# A nanobody on a gamma carbonic anhydrase family protein

The surface covered by this nanobody, on a gamma carbonic anhydrase family protein from Pseudomonadota, consisted of largely nonpolar strands bordered by loops. All structures and effects described here were computed from models of the interface, not measured.

Target: ENAVLHSDAGIEMHIGDYVTIGHQAMLHGCTIGDNSLIGIQAIILNNAVIGKNCIIGANALIPEGKVIPDNSVVMGSPGKVIKTLD

Starting nanobody: EVQLVESGGGLVQPGGSLRLSCAASGSIFNVLLEAWYRQAPGKGRELVAGIASSGSTDYADSVKGRFTISRDNAKNTLYLQMNSLRPEDTAVYYCAFTLRDSSGRLLDEYWGQGTLVTVSS

Modelled complex:
Amino acid sequence: ENAVLHSDAGIEMHIGDYVTIGHQAMLHGCTIGDNSLIGIQAIILNNAVIGKNCIIGANALIPEGKVIPDNSVVMGSPGKVIKTLD
Amino acid sequence: EVQLVESGGGLVQPGGSLRLSCAASGSIFNVLLEAWYRQAPGKGRELVAGIASSGSTDYADSVKGRFTISRDNAKNTLYLQMNSLRPEDTAVYYCAFTLRDSSGRLLDEYWGQGTLVTVSS
């Protein structure tokens, strides 16, 4: 993977099981729930929380501290939840 | 394995229309998200439009009201109808599909090779 994982001092990163991280995605001190996909070149900023079973679309930007509920599809920059998955 | 092939690009005058197609083949199972992206020369890739398996859609602000995403499930083909084209829409357009694998746990993302759209007088 050519993804970039970065964590600032004092901010921990937690990545769940079965998470797909696309090429060139940039992840800063964030939490990503199980069974989620982080699209190619997406940017996830410090303290953002991505729930389980989420799709973060390619090139999406998830701002600092944003909480994305389980089973969400997020697209765009800045990211918008466009649907919950069943 | 899944293969995506875009078509429909070309040269068009400002104000014109084009319809892009993305034909999907292979083991197409449990498609959750389909989207069009574009990349203009010297710029980063950006979302144009997306459609979730539910039918819910989203569009970049710059294309709202001009572009329409749709899907023909019988043909496994994703479309982008582009109207009122502007020079700023010049880019290589890519389609992407997100699928859940047969285990039901892992999500995968597939991309086409792109089709060029040039909007110029």
């Amino acid at each position: 993977e050519n993804a970039v994982l970065h964590s600032d001092a004092g901010i921990e990163m937690h990545i769940g099981d079965y998470v797909t991280i696309g090429h060139q995605a940039m992840l800063h001190g964030c939490t990503i729930g199980d069974n989620s996909l982080i699209g190619i070149q997406a940017i996830i900023l410090n303290n953002a929380v991505i729930g389980k079973n989420c799709i973060i679309g390619a090139n999406a930007l998830i701002p600092e501290g944003k909480v994305i509920p389980d089973n969400s599809v997020v697209m765009g920059s800045p990211g918008k939840v466009i649907k919950t998955l069943d | 394995e899944v293969q995506l092939v875009e078509s429909g690009g070309g040269l068009v005058q400002p104000g014109g229309s084009l319809r892009l197609s993305c034909a999907a083949s292979g083991s197409i199972f449990n498609v959750l998200l389909e989207a069009w992206y574009r990349q203009a020369p010297g710029k980063g890739r950006e979302l144009v439009a997306g459609i979730a398996s539910s039918g819910s859609t989203d569009y970049a602000d710059s294309v709202k009201g001009r572009f329409t995403i749709s899907r023909d499930n019988a043909k496994n083909t994703l479309y982008l109808q582009m109207n009122s084209l502007r020079p700023e829409d010049t880019a290589v357009y890519y389609c992407a599909f997100t699928l859940r694998d047969s285990s039901g746990r892992l999500l995968d993302e597939y991309w086409g090779q792109g089709t060029l759209v040039t909007v110029s007088s």

Numbering is sequential along each chain. Mutations were always in the binder, and each design was built on the current lead, initially the starting nanobody.

## The nonpolar strands and the adjoining loop

Carrying L33G/E109G, the binder was severely impaired in predicted binding. In CDR1, L33 had rested on target I55, V73 and M75, whereas E109 in CDR3 only grazed the target. No reliable pose emerged. Glycine removes side-chain packing and loosens the backbone, and either mutation could have contributed.

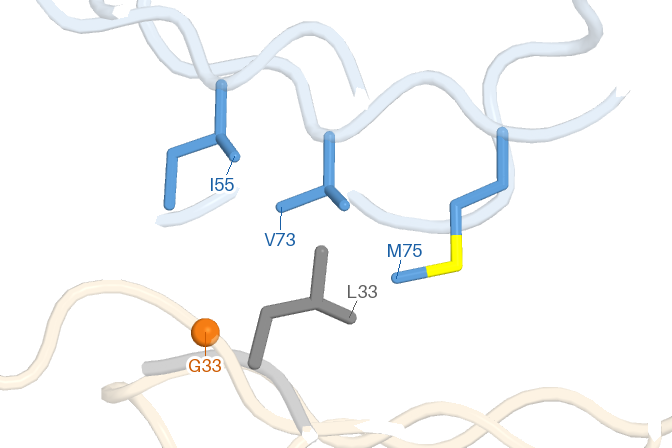
L33G beside target I55, V73 and M75, with the old side chain gray, the new residue orange and the target blue. Only one of the repeated predictions is pictured each time, with dashes for its possible hydrogen bonds; the description keeps to bonds found in a majority of the models.

The L33D/T98M/D108Y variant was expected to bind much less tightly than the current lead. Binder L33 and T98 had shared target I55, while D108 merely brushed target L37. The model could not place the variant with confidence, perhaps partly because aspartate is costly to bury against nonpolar strands.

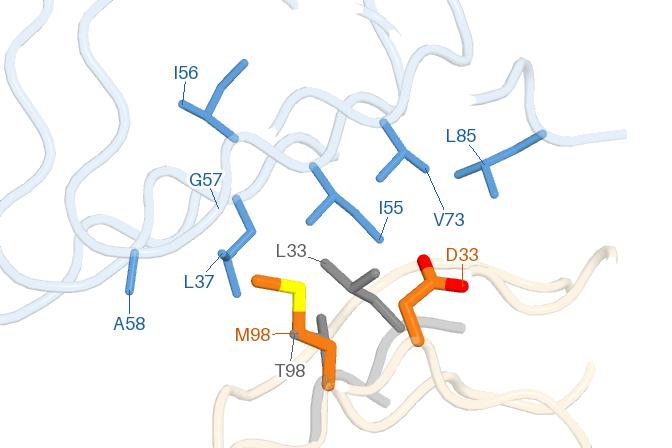
L33D and T98M overlaid on the earlier pose, near target L37, I55 and V73.

L33W/T98E/L107F appeared highly detrimental to predicted binding. Binder L107, in CDR3, had lain against target S36, L37 and I55, with a backbone hydrogen bond to T20. Two bulky rings and a charge thus replaced three neighbors of target I55, plausibly more than the site could accommodate, though the pose was too uncertain to tell.

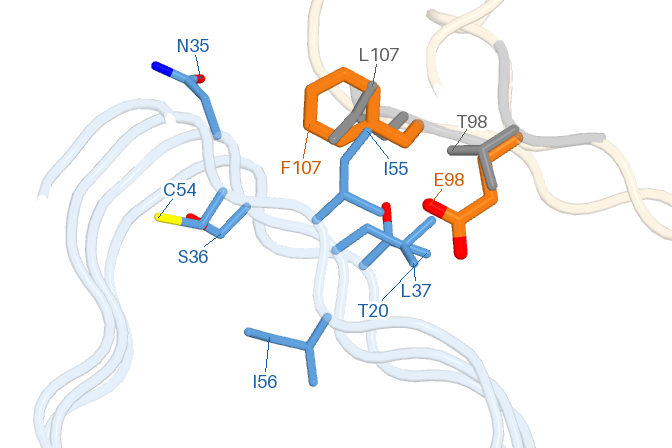
L107F and T98E overlaid on the earlier pose, near target T20, L37 and I55.

Judged against the current lead, the L33R/L107P variant's modelled hold was far looser. Arginine brought charge to the nonpolar patch, and proline, lacking an amide hydrogen, could have disturbed the backbone bond to target T20. No dependable pose was available to test either explanation.

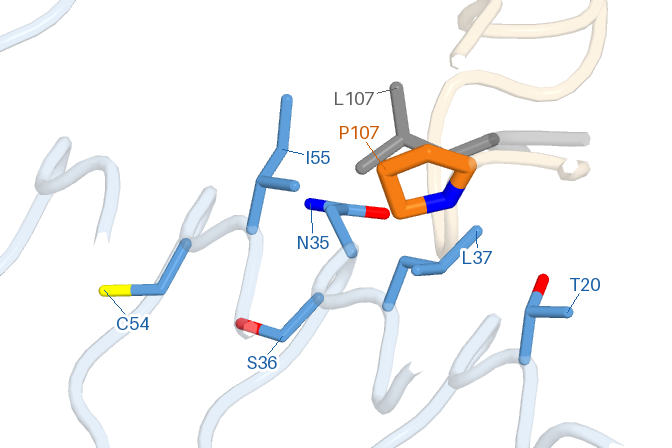
L107P overlaid on the earlier pose, near target T20, S36, L37 and I55.

According to the prediction, R100G/R105Y/L107Q bound worse than the current lead. Binder R105 had both hydrogen-bonded to and leaned on target Y18, while R100 scarcely reached the target. Altering that pairing or making position 107 polar may have been costly, but the new contacts were unresolved. The starting nanobody remained the lead.

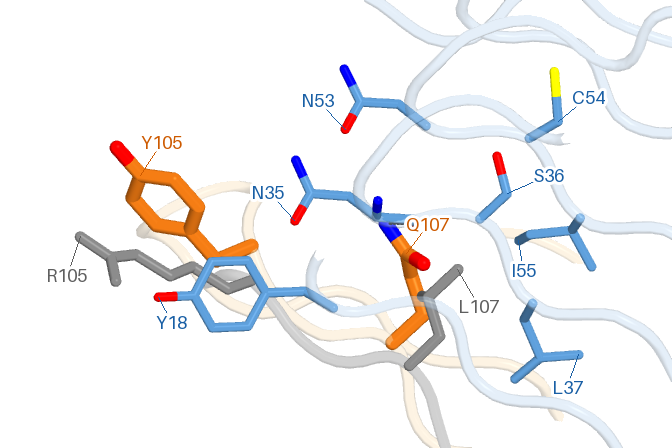
L107Q and R105Y near target Y18, L37 and I55.

## The CDR2 edge and the CDR3 loop

L32M/D58E, when placed in the current lead, favorably shifted predicted binding and was carried forward. Binder M32 touched target I55 as leucine had. In CDR2, E58 kept the contact with target I82 and added a salt bridge to K80. Glutamate's extra reach was a plausible cause, although the mutations were not tested separately.

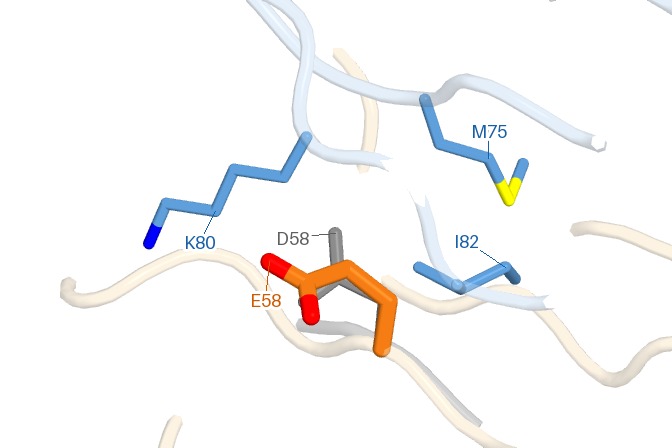
D58E near target M75, K80 and I82.

Carrying G50F/L107M, the binder was greatly impaired in predicted binding. G50, in CDR2, had hardly met target M75, while L107 had sat against target L37 and I55. With no credible pose for the variant, the contacts offered no explanation.

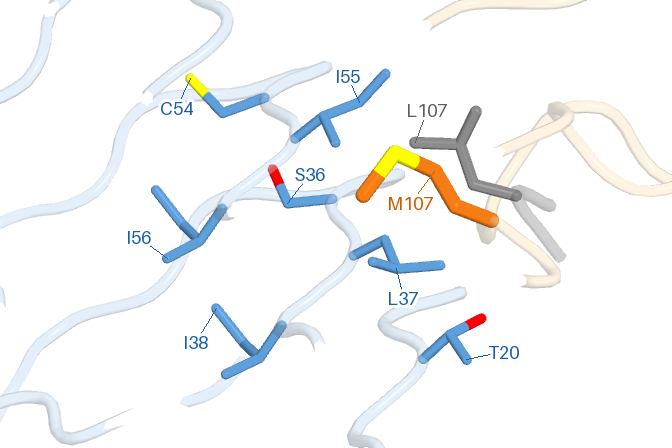
L107M overlaid on the earlier pose, near target T20, L37 and I55.

The S54D/L106M/L107M variant was expected to bind more tightly, and became the current lead. Binder S54 had only skimmed target K83, but D54 formed a salt bridge with it. M106 stayed on target Y18, and flexible M107 kept leucine's contacts while also reaching target N53. Charge pairing and added packing could both have helped.

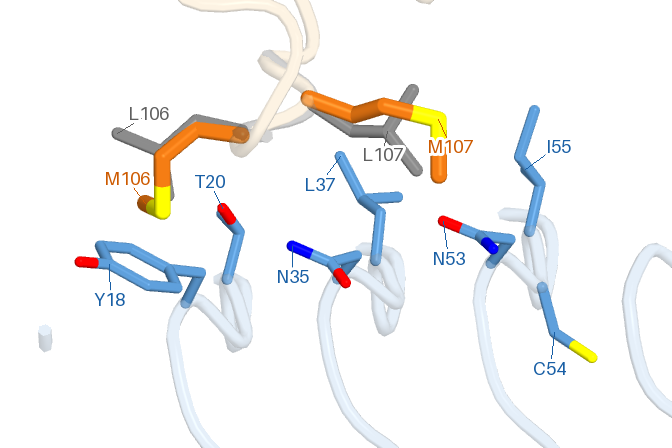
L107M and L106M near target Y18, T20, L37, N53 and I55.

## Around target I55 and M75

T98L appeared strongly detrimental to predicted binding. The binder's threonine, in CDR3, had rested on target I55, and leucine left no trustworthy pose. This single mutation suggested that greasiness was not enough here: a short, branched side chain may have fitted where a longer one could not.

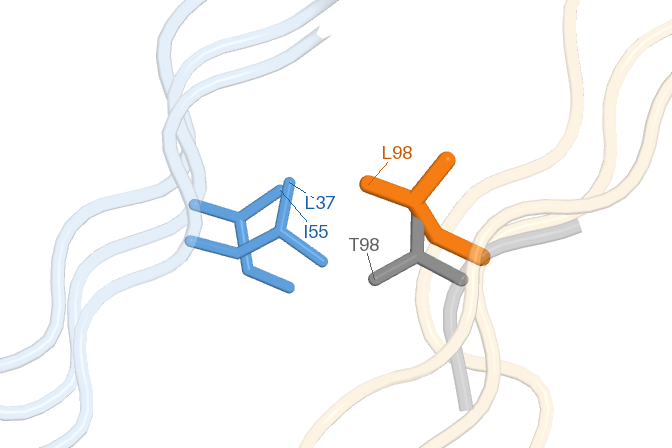
T98L near target L37 and I55.

Judged against the current lead, the G50F variant's modelled hold was firmer, and the mutation was kept. Where glycine had barely reached target M75, the ring spanned V73, M75, I82 and K83, apparently filling a vacant, largely nonpolar space.

The surrounding interface also adjusted. Binder Y37 gained contact with target M75, binder R45 met target I40, and binder S56 hydrogen-bonded to target K83. Binder M32 left target I55, L33 left target M75, and D54 lost its packing against target K83. This variant differed from the poorly ranked G50F/L107M design only by S54D/L106M, so the ring's value seemed to depend on context, for reasons the contacts did not reveal.

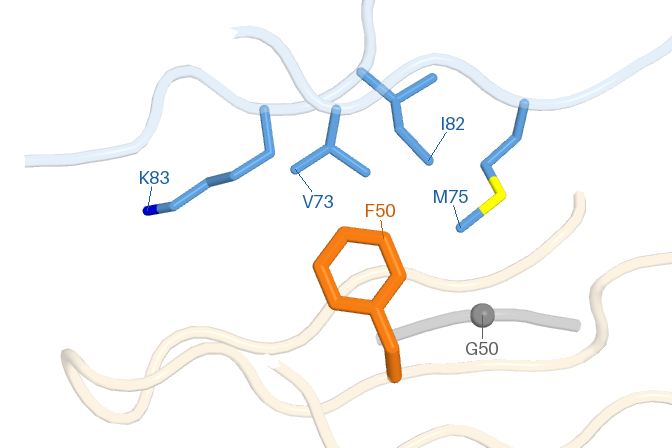
G50F near target V73, M75, I82 and K83.

According to the prediction, F50Y bound worse than the current lead. Tyrosine retained target I82 and K83 but lost V73 and M75, and binder L33 also slipped off V73. The added hydroxyl probably suited this nonpolar recess poorly and displaced the ring.

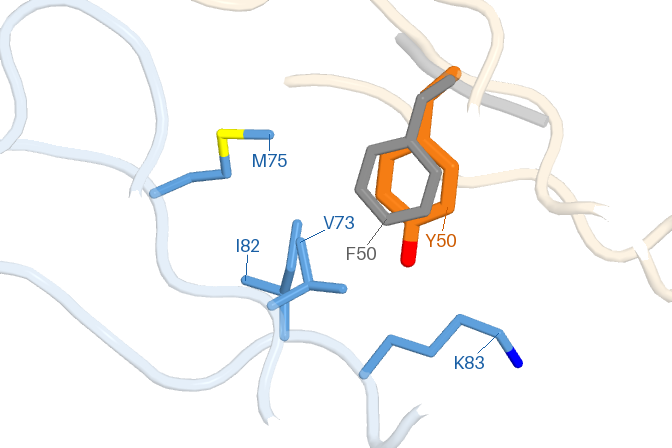
F50Y near target V73, M75, I82 and K83.

## The rim and its nonpolar neighbors

D108H, when placed in the current lead, left predicted binding about where it was and was not adopted. Binder D108 had grazed target T20 and L37, and histidine grazed only L37, consistent with a peripheral position whose charge mattered little.

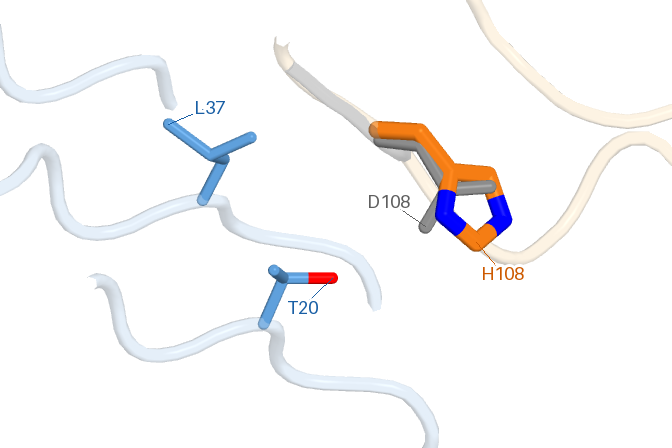
D108H near target T20 and L37.

Carrying L33V/S56V/E109L, the binder was heavily impaired in predicted binding. Valine shortened the side chain facing target I55 and V73 and, at position 56, removed the hydroxyl that could bond to target K83. Binder E109 had by now settled against target L37. The variant's placement was unreliable, and no single cause could be assigned.

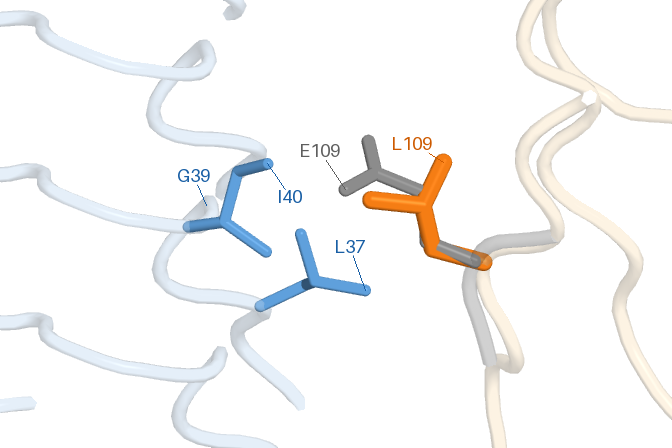
E109L overlaid on the earlier pose, near target L37, G39 and I40.

The L33D/F50W/R105I variant was expected to bind far less tightly than the current lead. It put charge beside target I55 and V73, enlarged the ring facing M75, and removed the arginine that hydrogen-bonded to target Y18. Any of these might have explained the absence of a convincing pose.

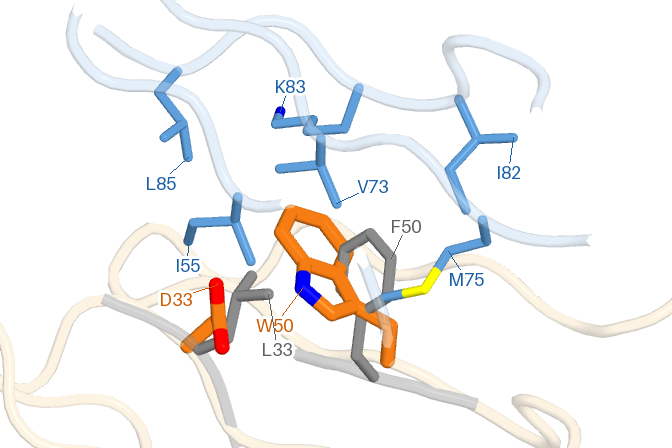
F50W and L33D overlaid on the earlier pose, near target I55, V73, M75 and I82.

A52V/S56Q/R100G appeared very damaging to predicted binding. Binder A52 had lain just beside target K83, S56 had hydrogen-bonded to that lysine, and R100 had acquired a hydrogen bond to target N53. Crowding near K83 and loss of the arginine were possible causes, but the pose remained undetermined.

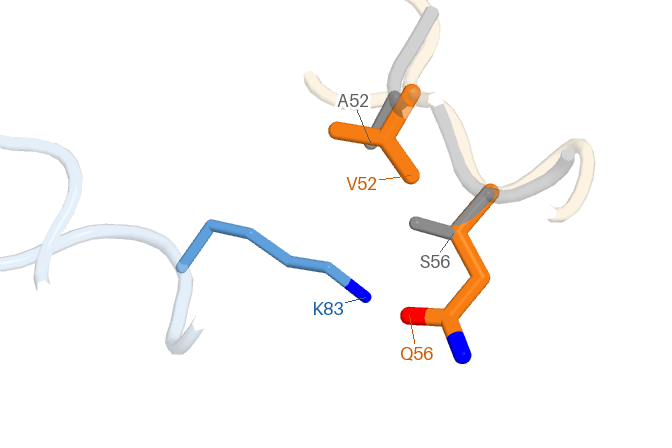
S56Q and A52V overlaid on the earlier pose, near target K83.

Judged against the current lead, the F50I/R105Q/M106H variant's modelled hold was looser. Binder Q105 preserved arginine's contacts with target Y18 and N35, while H106 kept Y18 but lost methionine's contact with target T20. I50 reached only target I82, and binder L33 left target V73. Diminished packing was the likely explanation, though no mutation was isolated.

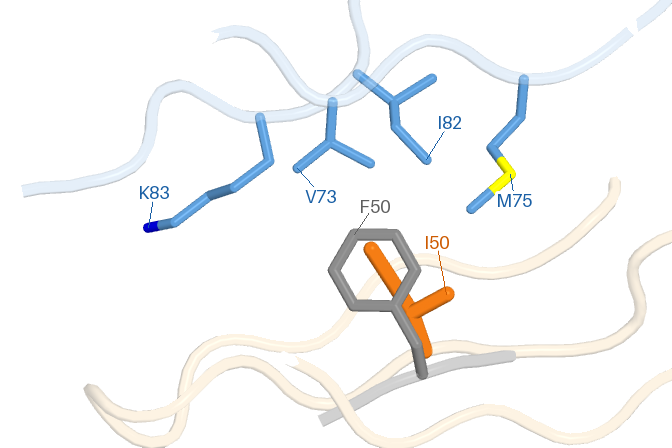
F50I near target V73, M75, I82 and K83.

## What the target surface wants

The best design combined L32M/G50F/S54D/D58E/L106M/L107M. It was predicted to bind far better than the starting nanobody, with a moderately confident interface.

Final nanobody: EVQLVESGGGLVQPGGSLRLSCAASGSIFNVMLEAWYRQAPGKGRELVAFIASDGSTEYADSVKGRFTISRDNAKNTLYLQMNSLRPEDTAVYYCAFTLRDSSGRMMDEYWGQGTLVTVSS

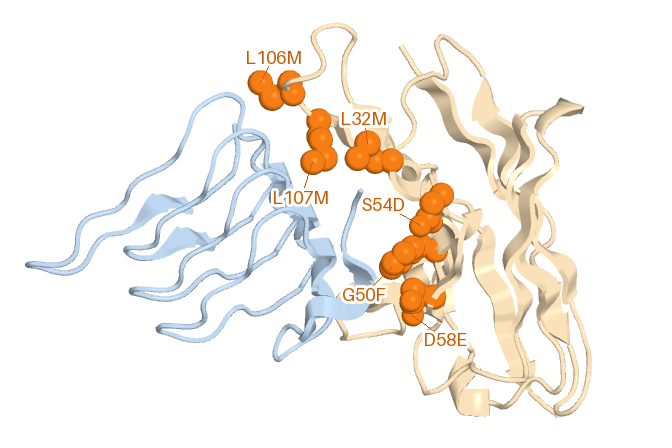
The final complex, with the target pale blue, the binder pale orange and side chains that differ from the start as orange spheres.

The predictions favored close nonpolar packing over target I55, V73 and M75, supplied by binder L33, a compact T98, leucine or methionine at 107 and, in the final background, F50. Framework Y37, R45, L47 and W111 extended the contact across target I40, A58 and M75.

At the edges, the favored design paired binder D54 and S56 with target K83, R100 with target N53, and R105 and M106 with target Y18. Binder position 108 accepted histidine, and the E58 salt bridge was no longer evident in the final model.

The predictions argued against leucine at binder position 98 and tyrosine at 50. Every replacement of binder L33 also fared badly, though always alongside other mutations. Overall, they favored nonpolar side chains of fitting size at the center, with charges and hydrogen bonds around the rim.